Designing an antibody Fv against a bacterial transcriptional regulator

The surface this binder covers is a short loop on a bacterial transcriptional regulator, together with neighbouring stretches of helix and strand. All structures and binding outcomes described here come from computation, and none has been measured.

Target sequence: MASSEFSAQAIRIFKALSDPTRYQMVRMLLNCNELGCVEFEKAFELSKPAMSHHYRVLENAGLLSSRKEGAYVYFRLDKERLERFLPGFDQAHL

Starting Fv: VH: EVQLVESGGGLVQPGGSLRLSCAASGFSIGDRAIHWVRQAPGKGLEWVASINPFVDVKYYADSVKGRFTISADTSKNTAYLQMNSLRAEDTAVYYCARDYYLSGTRFDYWGQGTLVTVSS VL: DIQMTQSPSSLSASVGDRVTITCRASQSIRSGLAWYQQKPGKAPKLLIYSASRLQSGVPSRFSGSRSGTDFTLTISSLQPEDFATYYCQQNYGDIRTFGQGTKVEIK

Residues are numbered sequentially along each chain, without a standard antibody scheme. At the start, the heavy-chain CDRs lie over target R27, M28, N31, C32, N33, L35, E39 and D90, while light-chain CDR-L3 meets target N33, E34 and R76. Each step makes one edit to the current lead, which is initially this starting design.

Step 1. Problem: Would the light-chain R96Y variant be preferred over the current lead for engaging the target? Solution: No, the lead is predicted to bind far better. Light-chain R96, in CDR-L3, only grazes target N33. Tyrosine trades its flexible, charged side chain for a rigid ring, and the variant cannot be placed reliably on the target. That faint original contact does not explain so large a loss.

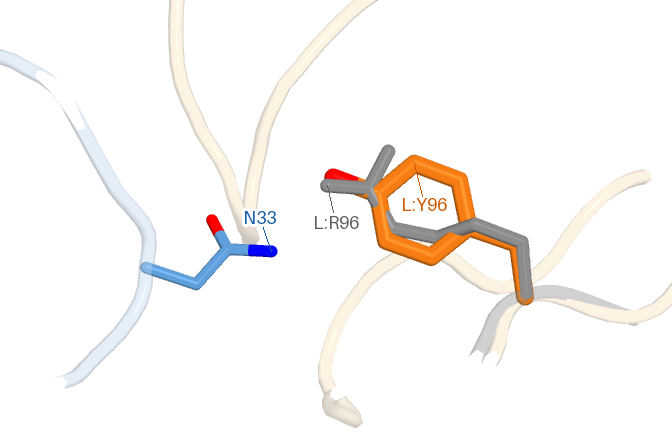
Light-chain R96Y overlaid on the earlier pose near target N33, with the old side chain gray, the new one orange and the target residue blue. Only one of the repeated predictions is pictured each time, with dashes for its possible hydrogen bonds; the text counts only contacts that most of the models share.

Step 2. Problem: Assess whether heavy-chain D99G damages binding. Solution: It does; predicted binding suffers badly. Heavy-chain D99, in CDR-H3, has no lasting contact with the target, yet the glycine variant has no dependable docking position. The aspartate may support the shape of the loop, which glycine would loosen.

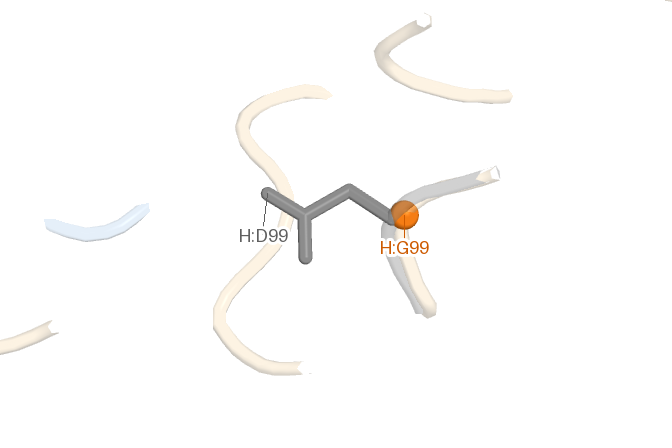
Heavy-chain D99G overlaid on the earlier pose, with no target residue close enough to draw.

Step 3. Problem: Does the light-chain N91H variant bind more tightly than the current lead? Solution: No; modelled binding is much weaker. Light-chain N91, in CDR-L3, hydrogen-bonds through its backbone to target N33. With histidine, the complex becomes uncertain. Since the bond comes from the backbone, the bulkier ring may act by displacing the loop.

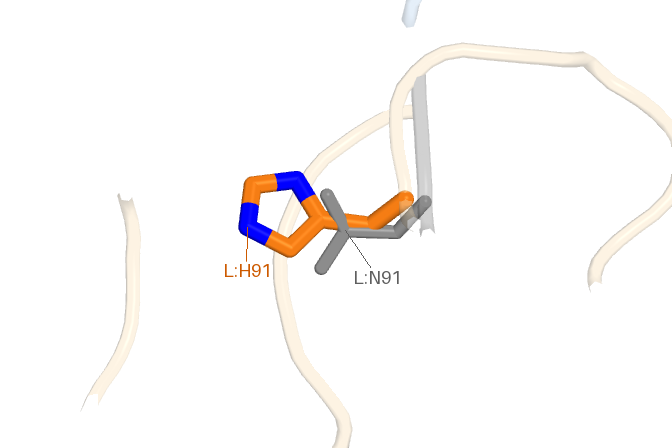
Light-chain N91H overlaid on the earlier pose, with no target residue close enough to draw.

Step 4. Problem: Does heavy-chain Y100E reduce how well the binder holds the target? Solution: No, the predicted hold becomes much firmer, and this variant becomes the lead. Neither tyrosine nor glutamate at this CDR-H3 position keeps a consistent target contact. Elsewhere, the backbone of light-chain G93 gains a hydrogen bond to target N33. The benefit therefore seems indirect, perhaps arising from how the loops settle around N33.

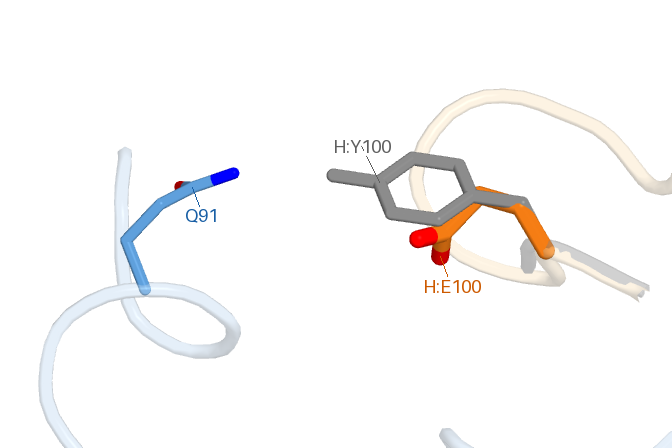
Heavy-chain Y100E, shown with target Q91.

Step 5. Problem: Is heavy-chain T105P beneficial, detrimental or neutral? Solution: Strongly detrimental, as computed. Heavy-chain T105, in CDR-H3, hydrogen-bonds to target N33. Proline has neither a hydroxyl nor a backbone NH, and the variant finds no trustworthy fit. Losing that bond may matter in this particular lead.

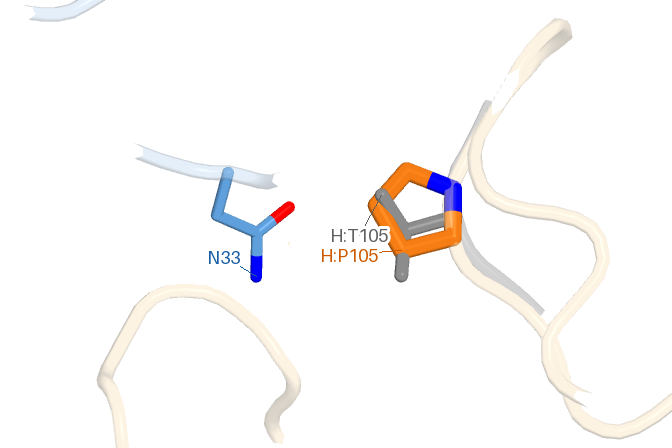
Heavy-chain T105P overlaid on the earlier pose near target N33.

Step 6. Problem: Does heavy-chain L102W compromise binding relative to the current lead? Solution: Yes, severely, according to the prediction. Heavy-chain L102, in CDR-H3, nestles against target L30, D90 and L94. Tryptophan is also hydrophobic, but its variant cannot be docked with confidence. The broad double ring is probably too large for a space that suits leucine.

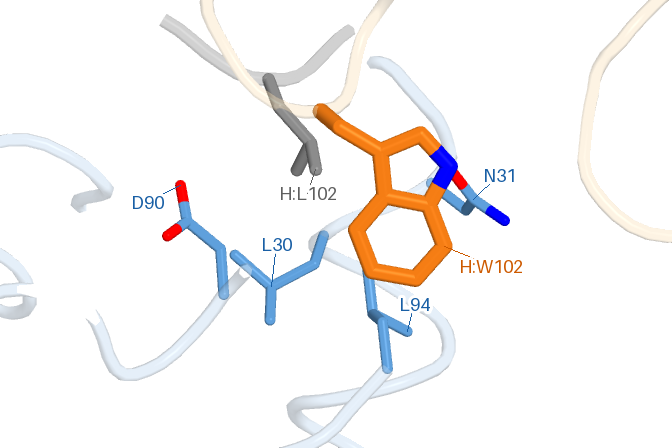
Heavy-chain L102W overlaid on the earlier pose among target L30, N31, D90 and L94.

Step 7. Problem: Would light-chain D94N be preferred over the current lead? Solution: Yes, it is predicted to bind better and is carried forward. Light-chain D94, in CDR-L3, puts a negative charge beside the negative target E34. Asparagine is similar in size but neutral, and it hydrogen-bonds to the backbone of E34. Relief of charge repulsion is a likely reason for the gain.

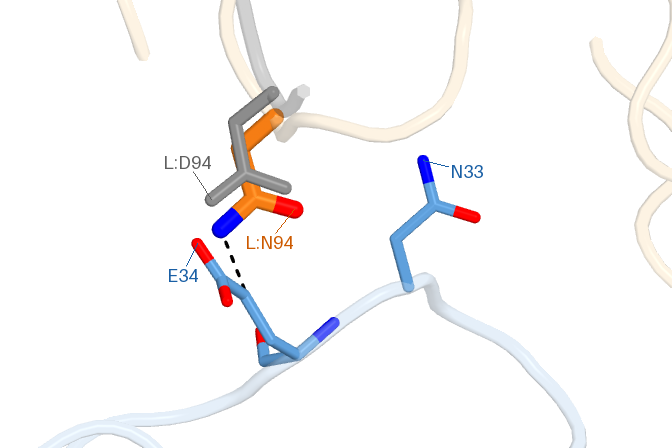
Light-chain D94N beside target N33 and E34.

Step 8. Problem: Assess whether heavy-chain T105P damages binding in the lead that now carries light-chain N94. Solution: It doesn't; predicted binding is about the same, and the lead is retained. The hydrogen bond to target N33 dwindles to a light touch. Heavy-chain Y101 also loses target N33, and heavy-chain L102 loses target L94. In exchange, heavy-chain V55 meets target C32, heavy-chain L102 meets target Q91, and the heavy-chain S103 backbone bonds to target D90. These gains may offset the losses, so the T105 bond appears dispensable in this setting.

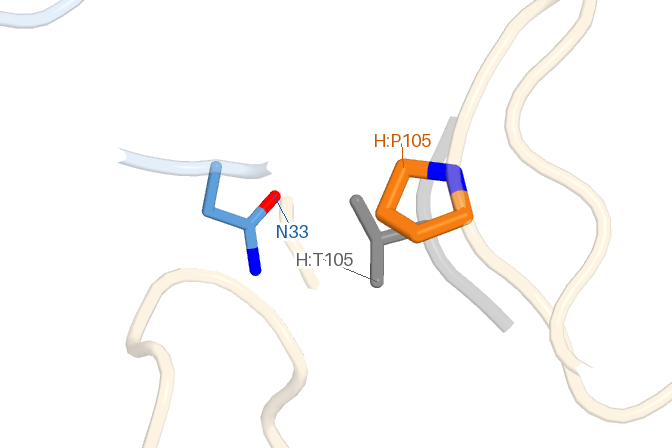
Heavy-chain T105P beside target N33.

Step 9. Problem: Does the heavy-chain Y101L variant bind more tightly than the current lead? Solution: No; computed binding is weaker. Heavy-chain Y101, in CDR-H3, lies along target N31, C32 and N33. Leucine keeps the contacts with N31 and C32 but misses N33, suggesting that the longer, flat aromatic side chain covers this stretch better.

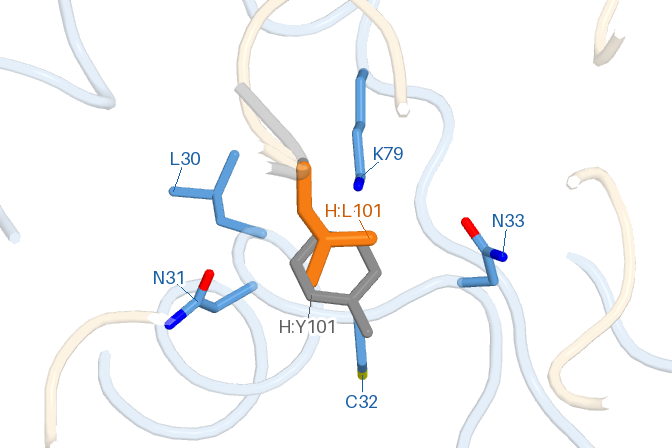
Heavy-chain Y101L with target L30, N31, C32, N33 and K79.

Step 10. Problem: Does light-chain R96Y, made in the current lead, reduce the hold on the target? Solution: No, the modelled hold becomes firmer, and the edit is kept. Where arginine only brushes target N33, tyrosine hydrogen-bonds to it. The gain comes even though light-chain N94 loses its bond to the target E34 backbone and light-chain R30 approaches the similarly positive target R76. The contrast with step 1 suggests that tyrosine needs heavy-chain Y100E, light-chain D94N or both to be in place.

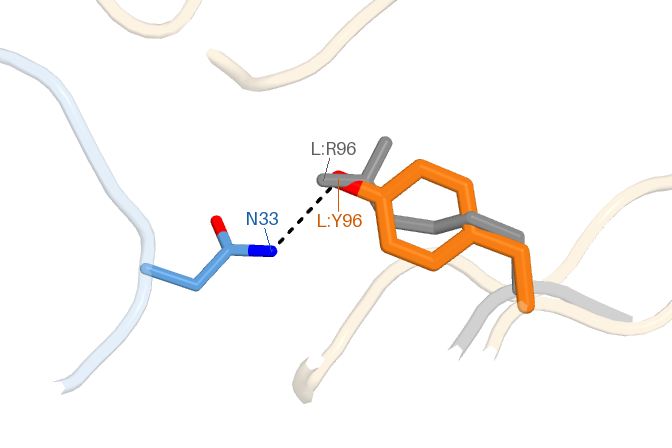
Light-chain R96Y beside target N33.

Step 11. Problem: Is heavy-chain N52Y beneficial, detrimental or neutral? Solution: The prediction is strongly detrimental. Heavy-chain N52, in CDR-H2, hydrogen-bonds to the backbone of target N31. With tyrosine, no reliable arrangement of the complex emerges. A large ring probably cannot reproduce the close approach of the small amide.

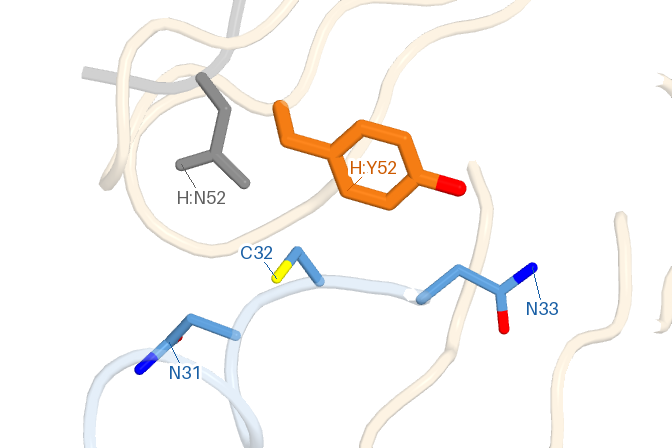
Heavy-chain N52Y with target N31, C32 and N33.

Step 12. Problem: Does light-chain Y96L compromise binding relative to the current lead? Solution: Yes, predicted binding falls sharply. Leucine cannot make the tyrosine's hydrogen bond to target N33 and keeps no regular target contact. Heavy-chain Y101 also loses target N33, and heavy-chain L102 loses target L30 and L94. Light-chain N94 regains its bond to the target E34 backbone, but this does not compensate. The tyrosine appears to help seat CDR-H3 as well as supplying its own bond.

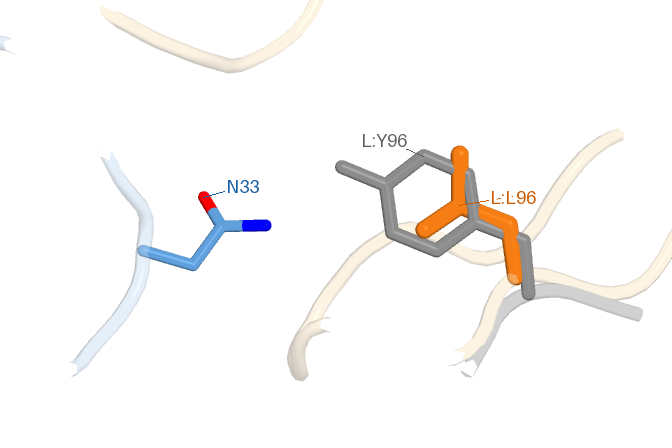
Light-chain Y96L beside target N33.

Step 13. Problem: Would heavy-chain Y101S be preferred over the current lead? Solution: No, the lead is expected to bind better. Serine still touches target C32, hydrogen-bonds to the backbones of target N31 and C32, and bonds through its own backbone to target K79. Like leucine, however, it misses target N33. The heavy-chain D31 backbone bond to target N31 also disappears, as does the heavy-chain L102 contact with target D90. New hydrogen bonds seem a poor substitute for the ring's coverage.

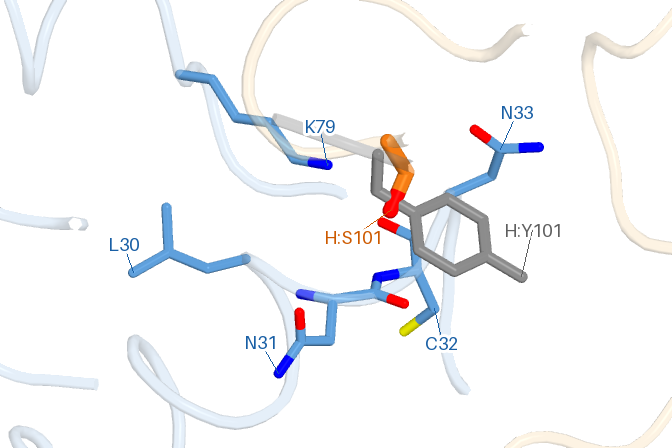
Heavy-chain Y101S with target L30, N31, C32, N33 and K79.

Step 14. Problem: Assess whether light-chain N94D damages binding. Solution: It does; modelled binding suffers greatly. Light-chain N94 now only skims target N33 and E34, yet restoring aspartate leaves the binder's placement uncertain. Together with step 7, this suggests that avoiding negative charge near target E34 matters more than the asparagine's hydrogen bond, which the lead already lacks.

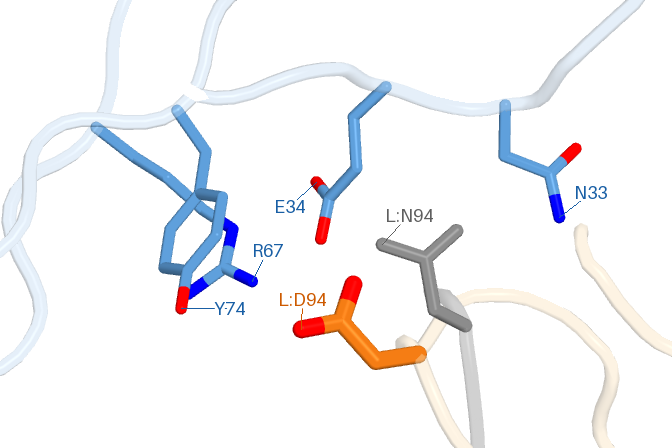
Light-chain N94D overlaid on the earlier pose near target N33, E34, R67 and Y74.

Step 15. Problem: Does the heavy-chain V57Y variant bind more tightly than the current lead? Solution: No; predicted binding is far weaker. Heavy-chain V57, in CDR-H2, rests against target E39, in a helix. The tyrosine variant has no convincing bound position, plausibly because the ring crowds a surface that the compact valine already reaches.

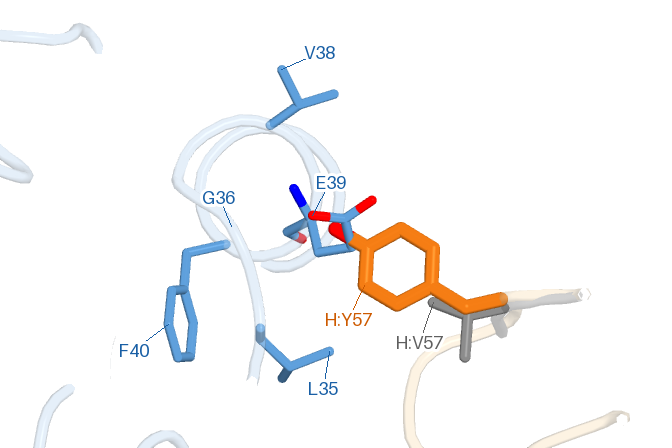
Heavy-chain V57Y overlaid on the earlier pose near target L35, G36, V38, E39 and F40.

Step 16. Problem: Does heavy-chain N52D reduce the hold on the target? Solution: Yes, the computed hold is greatly reduced. The bond to the target N31 backbone is gone, and the binder adopts a different pose, with the aspartate touching and hydrogen-bonding to target H53. Aspartate matches asparagine in size but is charged and lacks the amide NH2. With step 11, this suggests that the site needs both small size and a neutral hydrogen-bond donor.

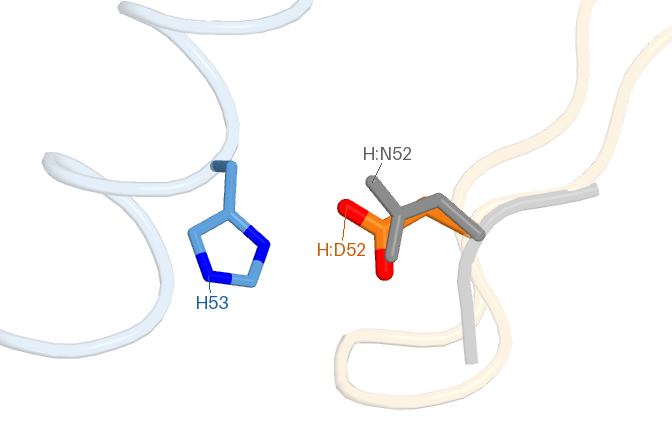
Heavy-chain N52D beside target H53, with the old binder overlaid on the new pose.

Step 17. Problem: Is light-chain R30K beneficial, detrimental or neutral? Solution: Neutral in the prediction, so the lead stands. Light-chain R30, in CDR-L1, sits near target R76, another positive residue. Lysine keeps the charge but has no persistent target contact. The original pairing of like charges apparently costs little.

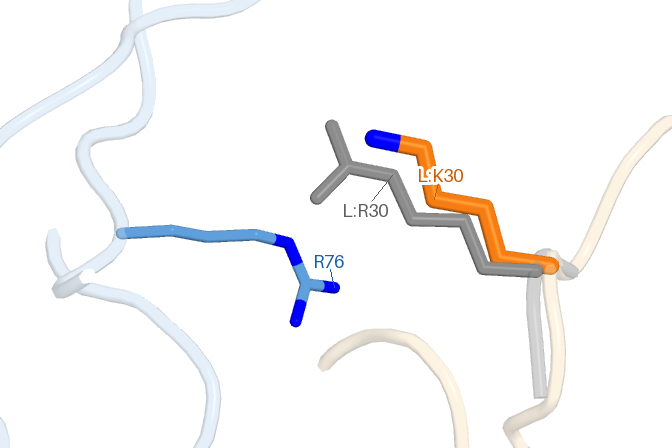
Light-chain R30K near target R76.

Step 18. Problem: Does heavy-chain R32S compromise binding relative to the current lead? Solution: No, it roughly matches the lead in predicted binding and is not adopted. At this CDR-H1 position, arginine and serine both make only glancing contact with target N31, so neither length nor charge seems important.

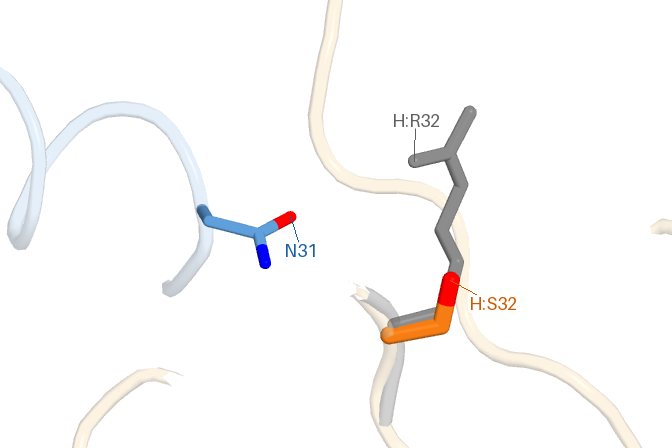
Heavy-chain R32S near target N31.

The best design overall is the lead from step 10, carrying heavy-chain Y100E and light-chain D94N/R96Y. It is predicted to bind far better than the starting Fv, and its interface is modelled with confidence.

Final Fv: VH: EVQLVESGGGLVQPGGSLRLSCAASGFSIGDRAIHWVRQAPGKGLEWVASINPFVDVKYYADSVKGRFTISADTSKNTAYLQMNSLRAEDTAVYYCARDEYLSGTRFDYWGQGTLVTVSS VL: DIQMTQSPSSLSASVGDRVTITCRASQSIRSGLAWYQQKPGKAPKLLIYSASRLQSGVPSRFSGSRSGTDFTLTISSLQPEDFATYYCQQNYGNIYTFGQGTKVEIK

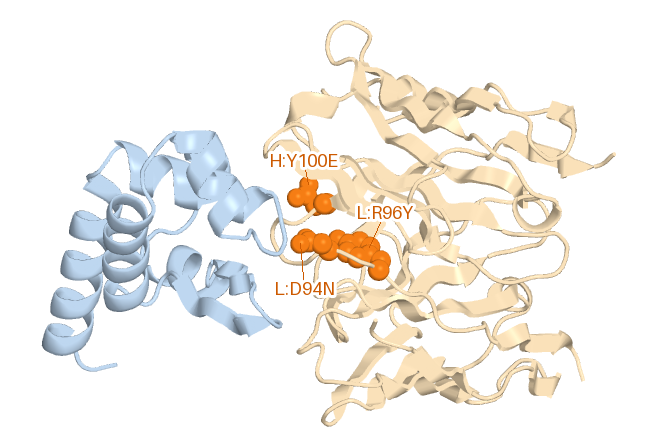
The whole final complex, with the target pale blue, the binder pale orange and side chains that differ from the start as orange spheres.

What does this target want from a binder? Above all, the predictions favor surrounding target N31, C32 and N33. Target N33 hydrogen-bonds with light-chain Y96, heavy-chain T105 and the backbones of light-chain N91, Y92 and G93. Target N31 bonds with heavy-chain N52 and the heavy-chain D31 backbone, and heavy-chain Y101 spans the stretch. The favored side chains are a small neutral amide at heavy-chain 52 and tyrosines at heavy-chain 101 and light-chain 96, the latter in a design that already has the other retained edits.

Around this centre, heavy-chain F54 and V55 cover the area around target M28, heavy-chain D56 forms a salt bridge with target K42, and light-chain Y92 leans on target R76, though none of these was varied. The predictions favor a compact valine at heavy-chain 57, leucine at heavy-chain 102 and neutral asparagine at light-chain 94. They also favor heavy-chain D99 and E100, which probably act indirectly.

They disfavor bulky rings at heavy-chain 52, 57 and 102 and light-chain 91, glycine at heavy-chain 99, and negative charge at heavy-chain 52 or beside target E34. Light-chain 30 and heavy-chain 32 tolerate the substitutions tried. Proline at heavy-chain 105 brings no predicted gain and, like tyrosine at light-chain 96, has an effect that depends on the rest of the binder.